Editing a minibinder against a bacterial YiiD C-terminal domain-containing protein

Target sequence: SVLTLSGWALVSLRLRLAGHDAEVYVADSNLRYLAPVYEDLHAHAEAAEATGWDAFLNTFRQRRKARISIIATRPGADGKPAAEFSGRFVAFAKG

Starting binder sequence: GPEYRLRVRLTDEDGETVVVYFDELITADQLLRLEALRPRHFEGISSIEFELVDEDGEIVETVTNEQ

Co-folded model of the target and the binder:
């Protein structure tokens, strides 16, 4: 559940830092549990493609709406992923 | 101004935390503009804490957003 929130926070942060006030929603998602999680663990979220942020921000600036694919992972006790998230987020400009 | 890495701490209503690391570099002034972020989409999250971390791993600024 927090993997989806981490993706939402990343997209919202990127828009806010670029000077935009936006509403961000999950369009679709896939969550996979790969191993038991026994402790509080860190999550790492990033754009699925290297050029994803540039395209996303350019489209949002021009169209006031844009989509971006995000991956997020939660490491397990051995350092390998224990959970994986992939999904698309959609942002709409306010006002 | 100096730039720092962002770390986001999410705490649920049971007190469990998840820390999300971002490669994003931001300034302390930019951090203050994150106060509008809310955990409303994910019921069960009681707080979001935004932390700036320097290259030595020290937290230099914090903004906490609670319900």
């Amino acid at each position: 559940s927090v993997l989806t929130l981490s993706g939402w926070a990343l997209v919202s942060l990127r828009l806010r830092l670029a000077g935009h006030d936006a509403e961000v929603y999950v369009a679709d998602s896939n969550l996979r549990y790969l191993a038991p999680v026994y402790e509080d663990l860190h999550a790492h979220a990033e754009a699925a493609e290297a050029t994803g942020w540039d395209a996303f921000l350019n489209t949002f600036r021009q169209r006031r709406k844009a989509r971006i694919s995000i991956i997020a992972t939660r490491p397990g006790a051995d350092g390998k992923p224990a959970a994986e998230f992939s999904g698309r987020f959609v942002a709409f400009a306010k006002g | 101004g100096p730039e720092y890495r962002l770390r986001v701490r999410l705490t649920d209503e049971d007190g469990e935390t998840v820390v999300v690391y971002f490669d994003e570099l931001i300034t302390a002034d930019q951090l203050l503009r994150l106060e509008a972020l809310r955990p409303r989409h994910f019921e069960g999250i009681s707080s979001i804490e935004f932390e700036l971390v320097d290259e030595d791993g020290e937290i230099v600024e914090t903004v906490t957003n609670e319900q």

All structures and binding effects here are predictions from modelled complexes, not measurements.

1. If L is changed to F at position 10, in the binder's first strand, the binder is predicted to bind about equally well. Neither version has a reliable placement on the target, so no contacts can be assigned. The starting sequence remains the best design so far.

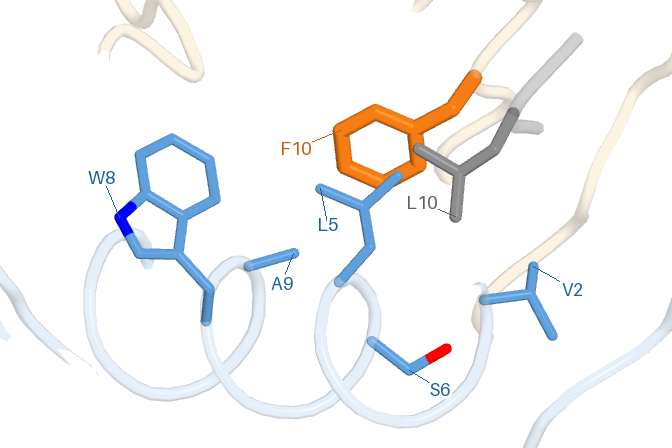
L to F at position 10 near target L5, S6 and A9, with the old side chain gray, the new one orange and target residues blue. Dashes in these pictures mark polar contacts in a single prediction; some don't hold up in repeat predictions, and the text doesn't count them.

2. Carrying E to N at position 16 and V to T at 19, both in the second strand, and H to N at loop position 41, the binder roughly matches the start in predicted binding. Removing a charge and making position 19 more polar leaves its placement unresolved, and the edits are dropped.

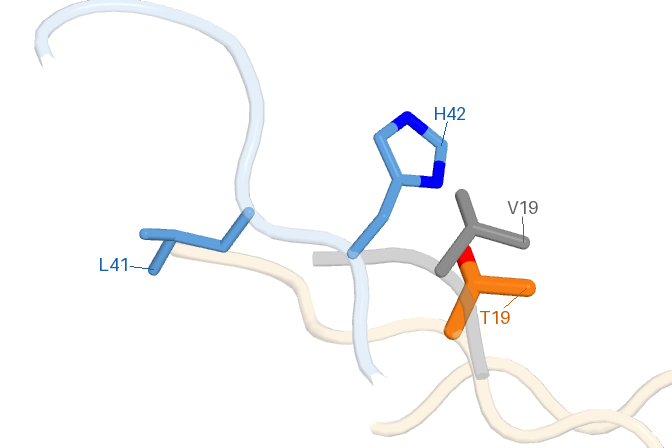
V to T at position 19, with target L41 and H42.

3. Combining E to A at strand position 16 with E to I at 24 and F to Y at 42, both in loops, is likely a wash. The mutant sheds two negative charges and adds a ring hydroxyl, but still finds no dependable docking position. It is set aside.

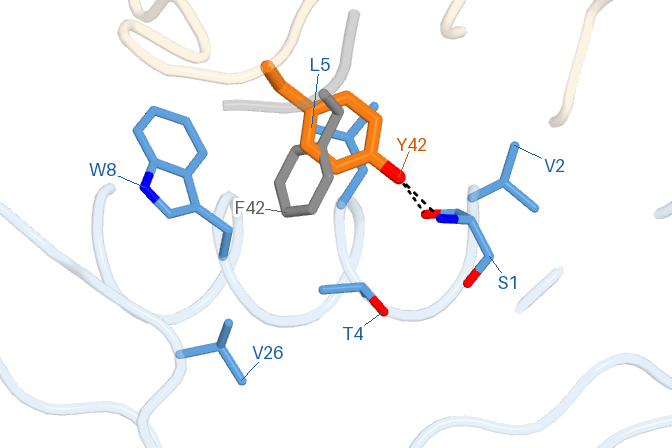
F to Y at position 42, with target T4, L5 and W8.

4. Relative to the start, L to W at position 10, T to E at 17 and E to S at 24 weaken the predicted association. The strands gain a bulky ring and a charge, while a loop loses a charge. Without a trustworthy complex, contacts cannot explain the decline, and the start is kept.

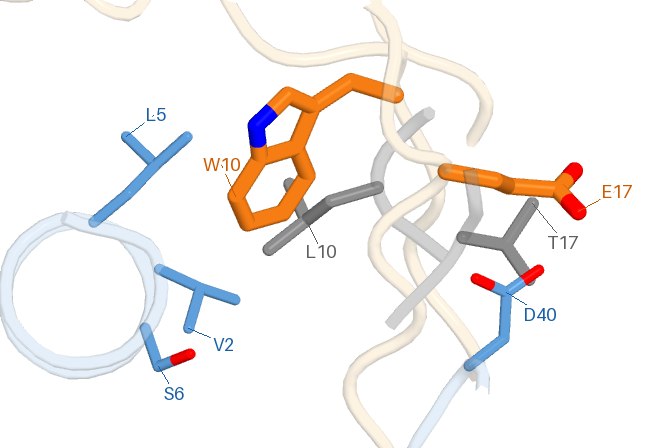
L to W at position 10 and T to E at 17, with target V2, L5, S6 and D40.

5. For E to R at position 24, L to I at helix position 34 and F to L at 42, the binding outlook is likely neutral. A charge reversal and two hydrophobic swaps leave the docking as uncertain as before, so none is retained.

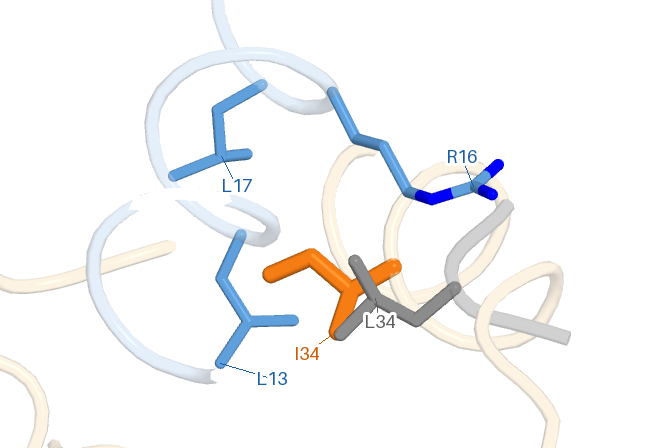
L to I at position 34, with target L13, R16 and L17.

6. If L to F at position 10, V to S at strand position 18 and L to I at loop position 37 are made together, the binder is predicted to bind far better. A well-defined complex now appears. Binder F10 rests against target L5, S18 against target V2, and I37 against target W8, S12 and L13, all helical residues. The nonpolar F10 and I37 plausibly suit this largely hydrophobic surface. F10 alone made no clear difference in mutant 1, so at least one other edit seems necessary. This becomes the best design so far.

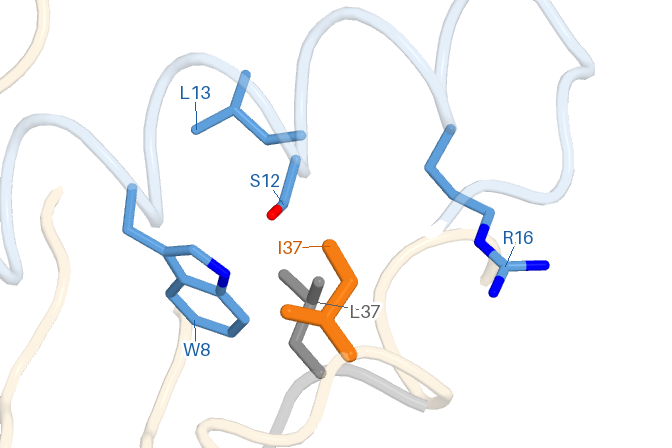
L to I at position 37, with target W8, S12, L13 and R16.

7. Carrying Y to E at position 21, in the second strand, the binder is predicted to interact more weakly than the best design so far. Like Y21, E21 lies against target H42 and forms a backbone hydrogen bond with target A43, and it adds a hydrogen bond to H42. Elsewhere, binder I48 reaches target W8, while binder R33 loses its hydrogen bond to the backbone of target L17. The new bond may be a poor trade for a broad aromatic face, and Y21 stays.

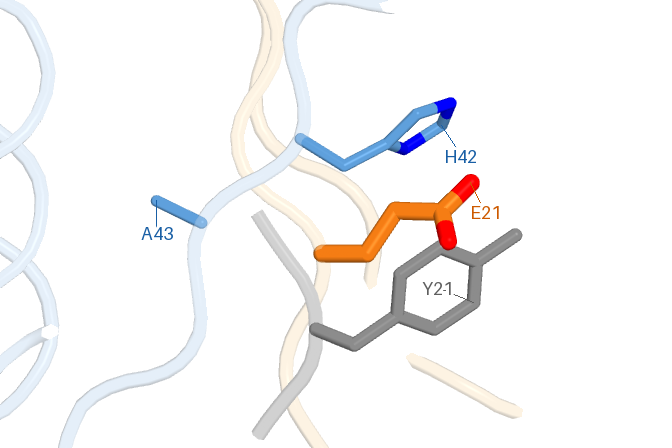
Y to E at position 21, with target H42 and A43.

8. H to P at loop position 41 is likely a major setback. Binder H41 leans on Y25 in a target strand, whereas the mutant has no reliable placement at all. Proline removes the aromatic ring and restricts the backbone, either of which could unsettle this loop. H41 is retained.

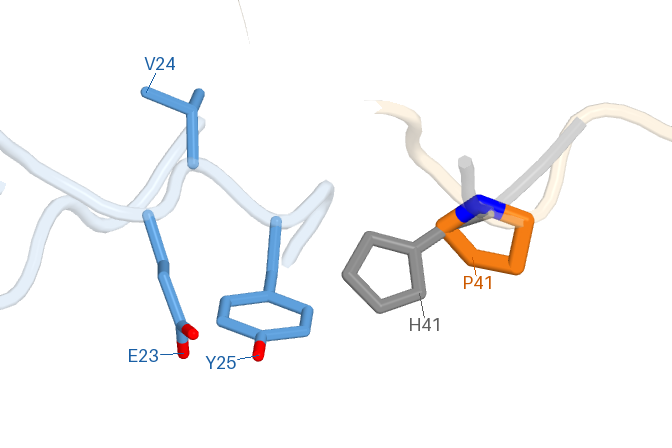
H to P at position 41, with target E23, V24 and Y25.

9. Relative to the best design so far, I to A at position 26, L to Y at 34 and P to E at 39 greatly weaken the predicted association. Beforehand, binder loop residue I26 grazes target L17, helix residue L34 nestles against target L13, R16 and L17, and loop residue P39 meets target W8. Afterwards the docking is unresolved. Less nonpolar surface and more polarity could spoil these contacts, though no single edit can be blamed. All are discarded.

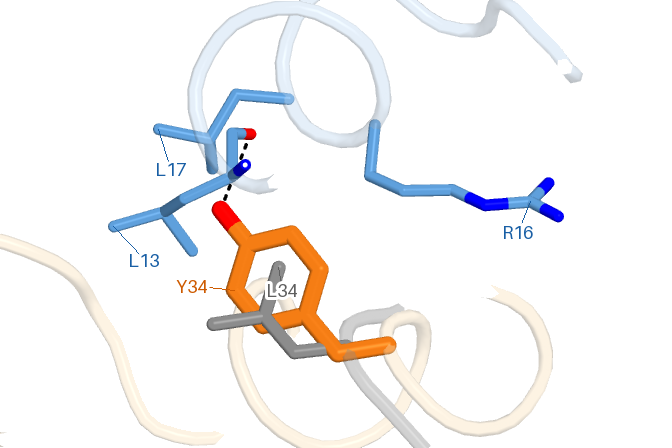
L to Y at position 34, with target L13, R16 and L17.

10. For H to W at position 41, the binding outlook is likely very negative. The defined complex disappears again, along with the contact to target Y25. Since both proline and a larger aromatic fail here, the site may depend on histidine's particular size or polarity. H41 stays.

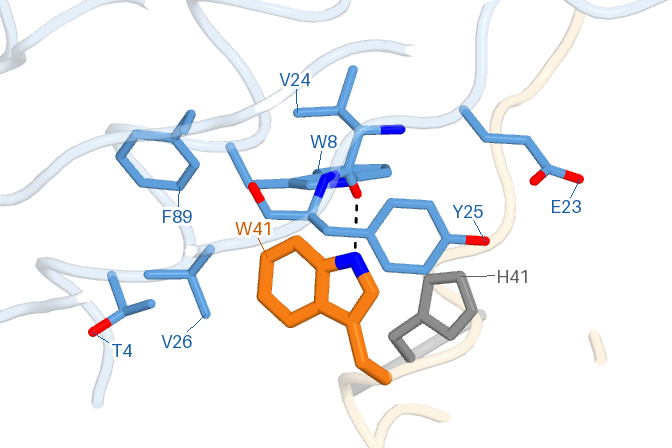
H to W at position 41, with target W8, E23, Y25 and F89.

11. If E is changed to N at loop position 24, the binder is predicted to bind worse. Binder E24 forms a salt bridge with target R14, while neutral N24 only brushes target L10, L13 and R14. A salt bridge between binder R40 and target E23 also disappears. Lost charge pairing is the probable cost, so E24 is kept. Earlier replacements here say little, because those designs had no defined interface.

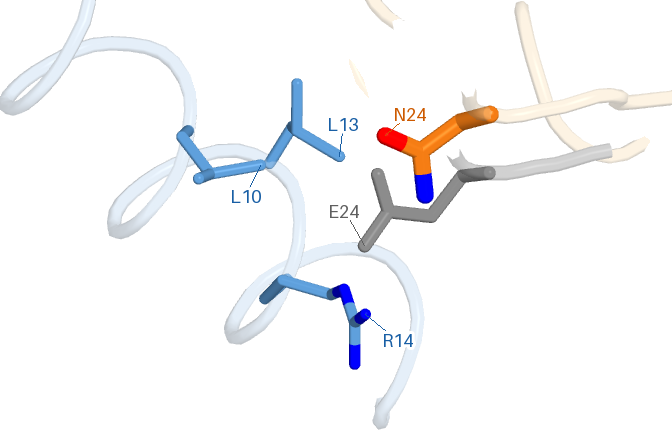
E to N at position 24, with target L10, L13 and R14.

12. Carrying L to I at helix position 34, the binder forms a weaker predicted interaction. I34 keeps target L13 and L17 but no longer reaches R16. Binder F10 gains target A9, yet binder Q30 and R33 lose their contacts with target L17, and binder I37 loses target L13. Branching close to the backbone may fit this helical site poorly and disturb its neighbors. L34 remains.

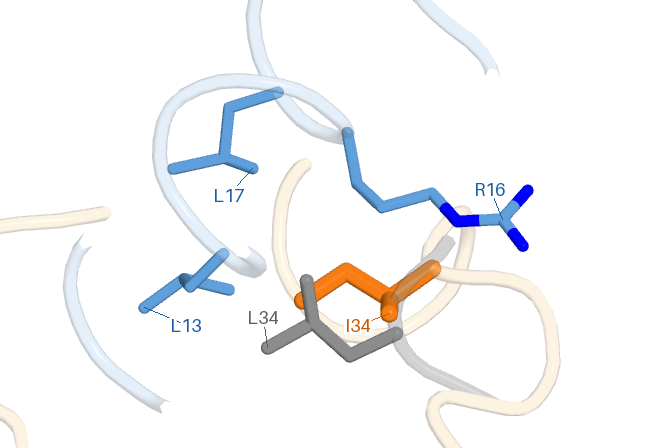
L to I at position 34, with target L13, R16 and L17.

13. Combining V to L at position 19, L to Q at 32 and A to G at 36 is likely a large improvement. In the second strand, L19 keeps valine's contact with target H42 and adds a backbone hydrogen bond to target A43. Helix position 32 has no lasting target contact in either form, and loop position 36 only skims target R16 in both. Elsewhere, the backbone of binder E35 gains a hydrogen bond to target R16, and binder F50 reaches target L13 as I37 loses it. Better strand pairing and a more flexible loop may both help, but their shares cannot be separated. This is the new best design so far.

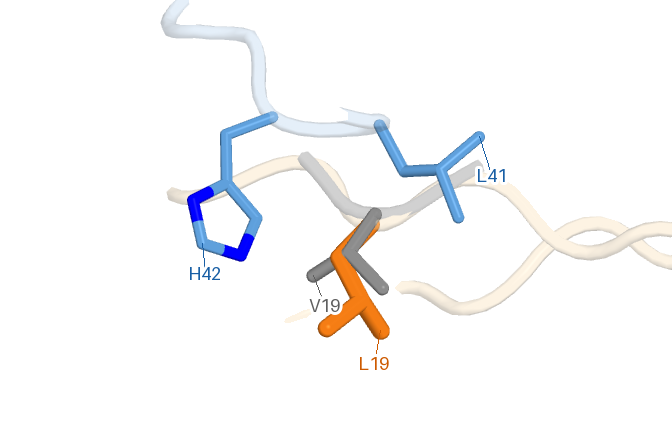
V to L at position 19, with target L41 and H42.

14. Relative to that design, L to F at position 34, E to K at 35 and I to M at 37 leave the predicted association about the same. F34 still covers target L13, R16 and L17. Loop residue K35 keeps the bond to target R16, which uses the binder's backbone and so can survive a charge reversal. M37 adds target A9 and L13 to isoleucine's W8, S12 and R16. Contacts elsewhere shift both ways. The patch seems to tolerate these hydrophobic replacements without rewarding them, and the edits are not carried forward.

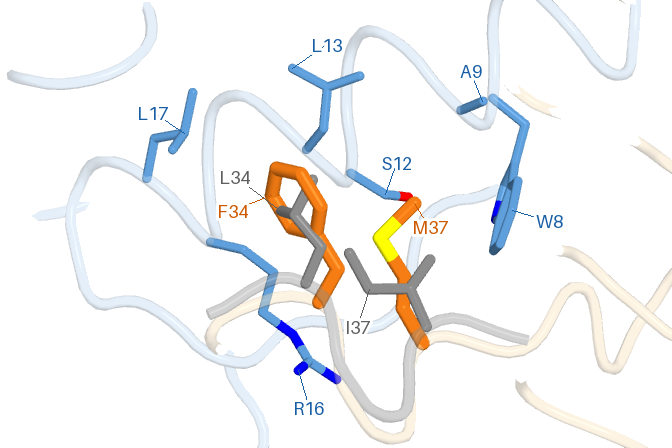
I to M at position 37 and L to F at 34, with target W8, S12, L13, R16 and L17.

15. For the loop edits F to H at position 22, D to Y at 23 and P to K at 39, the binding outlook is likely negative. Binder F22 spans target L10, L13 and A45, but the more polar H22 touches only L10. Y23 removes a negative charge near target E46, yet replaces a hydrogen bond to target H44 with simple contact. K39 still meets target W8, while binder H41 loses target Y25. Reduced hydrophobic burial and the lost bond may outweigh the charge relief. The mutant is dropped.

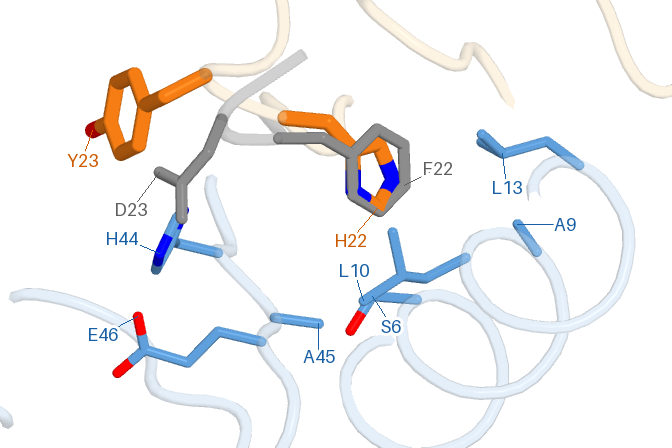
F to H at position 22 and D to Y at 23, with target L10, L13, H44, A45 and E46.

16. If V to Q at position 20, P to L at 39 and F to T at 42 are made, the binder is predicted to bind far worse. It also docks differently. Strand residue V20 fits against target S6 and A43, and loop residue F42 against target T4, L5 and W8, but neither polar replacement holds a persistent contact. L39 leaves target W8 for V2 and L5 and forms a backbone hydrogen bond with target L41. Losing these hydrophobic anchors may release the original arrangement. None of the edits is kept.

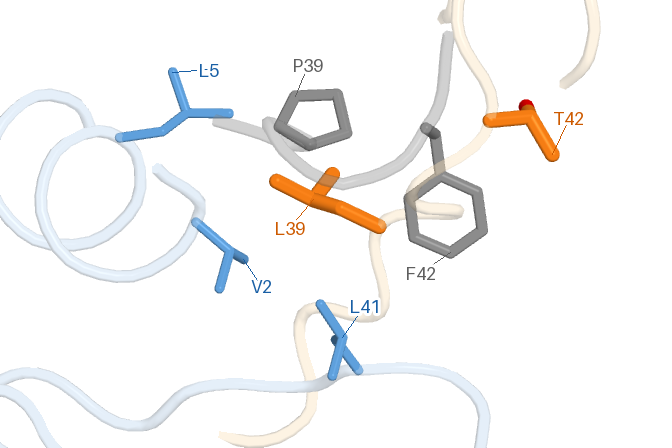
P to L at position 39 and F to T at 42, with target V2, L5 and L41 and the old binder laid onto the new pose.

17. Carrying D to N at loop position 23, the binder forms a stronger predicted interaction than the best design so far. D23 hydrogen bonds to target H44 but puts a negative charge beside target E46. N23, similar in size yet neutral and able to donate hydrogen bonds, bonds to both. Binder I37 also regains target L13. Turning repulsion into a hydrogen bond probably explains the gain, and this mutant becomes the best design so far.

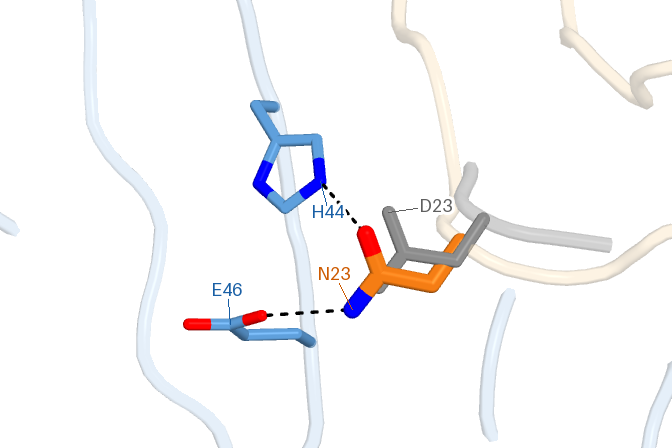
D to N at position 23, with target H44 and E46.

18. Combining Q to M at position 30, R to Q at 38 and F to T at 42 is likely a major setback. Helix residue M30 sits more firmly against target L17 than glutamine does, and loop position 38 stays marginal to target W8. T42 retains target L5 and W8 but loses T4, while binder F10 loses target A9 and I37 loses target L13. As in mutant 16, the missing ring at 42 is a suspect, although that edit is never tested alone. The mutant is rejected.

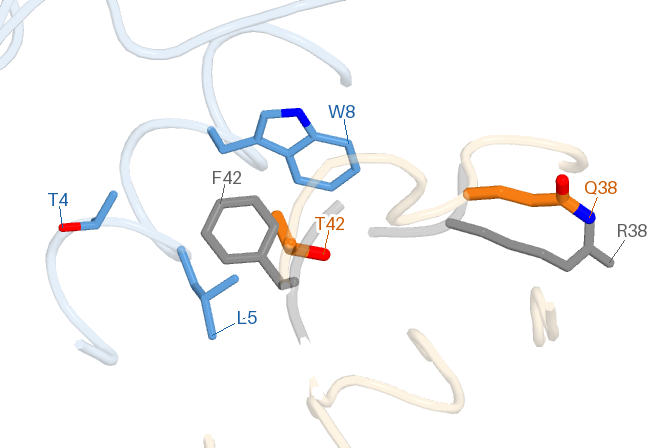
F to T at position 42 and R to Q at 38, with target T4, L5 and W8.

19. Relative to the best design so far, Y to L at position 21, E to A at 35 and R to F at 38 weaken the predicted association. L21 keeps target H42 and the backbone bond to A43, but loses the one to A45. A35 preserves its backbone bond to target R16, and F38, like arginine, hardly reaches target W8. Binder R7 gains target H42, but V20 loses target H44, N23 its bond to target E46, and I37 target L13. Together with mutant 7, this suggests that tyrosine helps seat the strand. These edits are dropped.

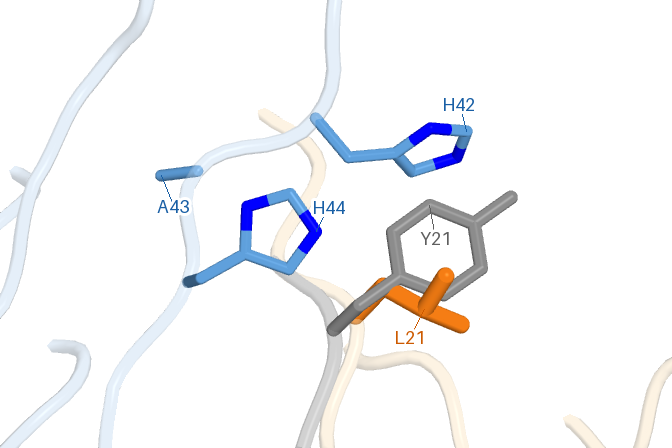
Y to L at position 21, with target H42, A43 and H44.

The best design overall is mutant 17, predicted to bind far better than the start and with a well-defined modelled interface. It carries L to F at position 10, V to S at 18, V to L at 19, D to N at 23, L to Q at 32, A to G at 36 and L to I at 37.

Final binder sequence: GPEYRLRVRFTDEDGETSLVYFNELITADQLQRLEGIRPRHFEGISSIEFELVDEDGEIVETVTNEQ

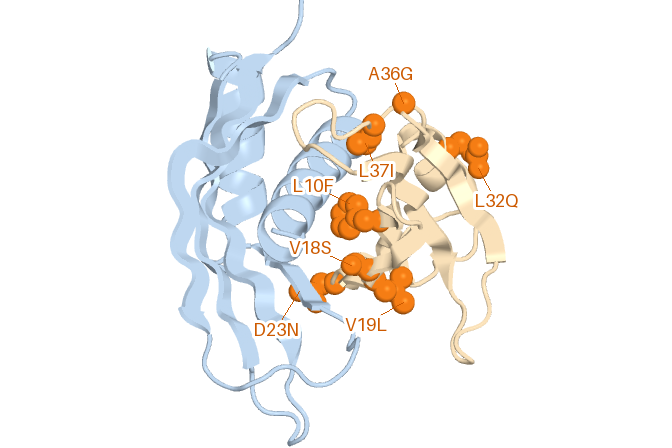
The final complex, with the target pale blue, the binder pale orange and side chains that differ from the start as orange spheres.

The predictions favor a binder that covers the target's helical face with hydrophobic side chains. Binder F10, P39 and F42 gather around target L5, with the latter two and I37 meeting target W8, while F22, L34 and I37 surround target L13. Beside this, binder positions 19 to 21 pair with the target strand at A43 and A45, where a nonpolar V20 and an aromatic Y21 appear to suit best. The favored polar partners are an acid at binder position 24 for target R14, a neutral amide at 23 for target H44 and E46, and histidine at 41 against target Y25.

The predictions argue against a negative charge at binder position 21 or 23, loss of the charge at 24, isoleucine at 34, and proline or tryptophan at 41. Polar replacements at 20, 22 and 42 also look unfavorable, though that evidence comes only from combined edits.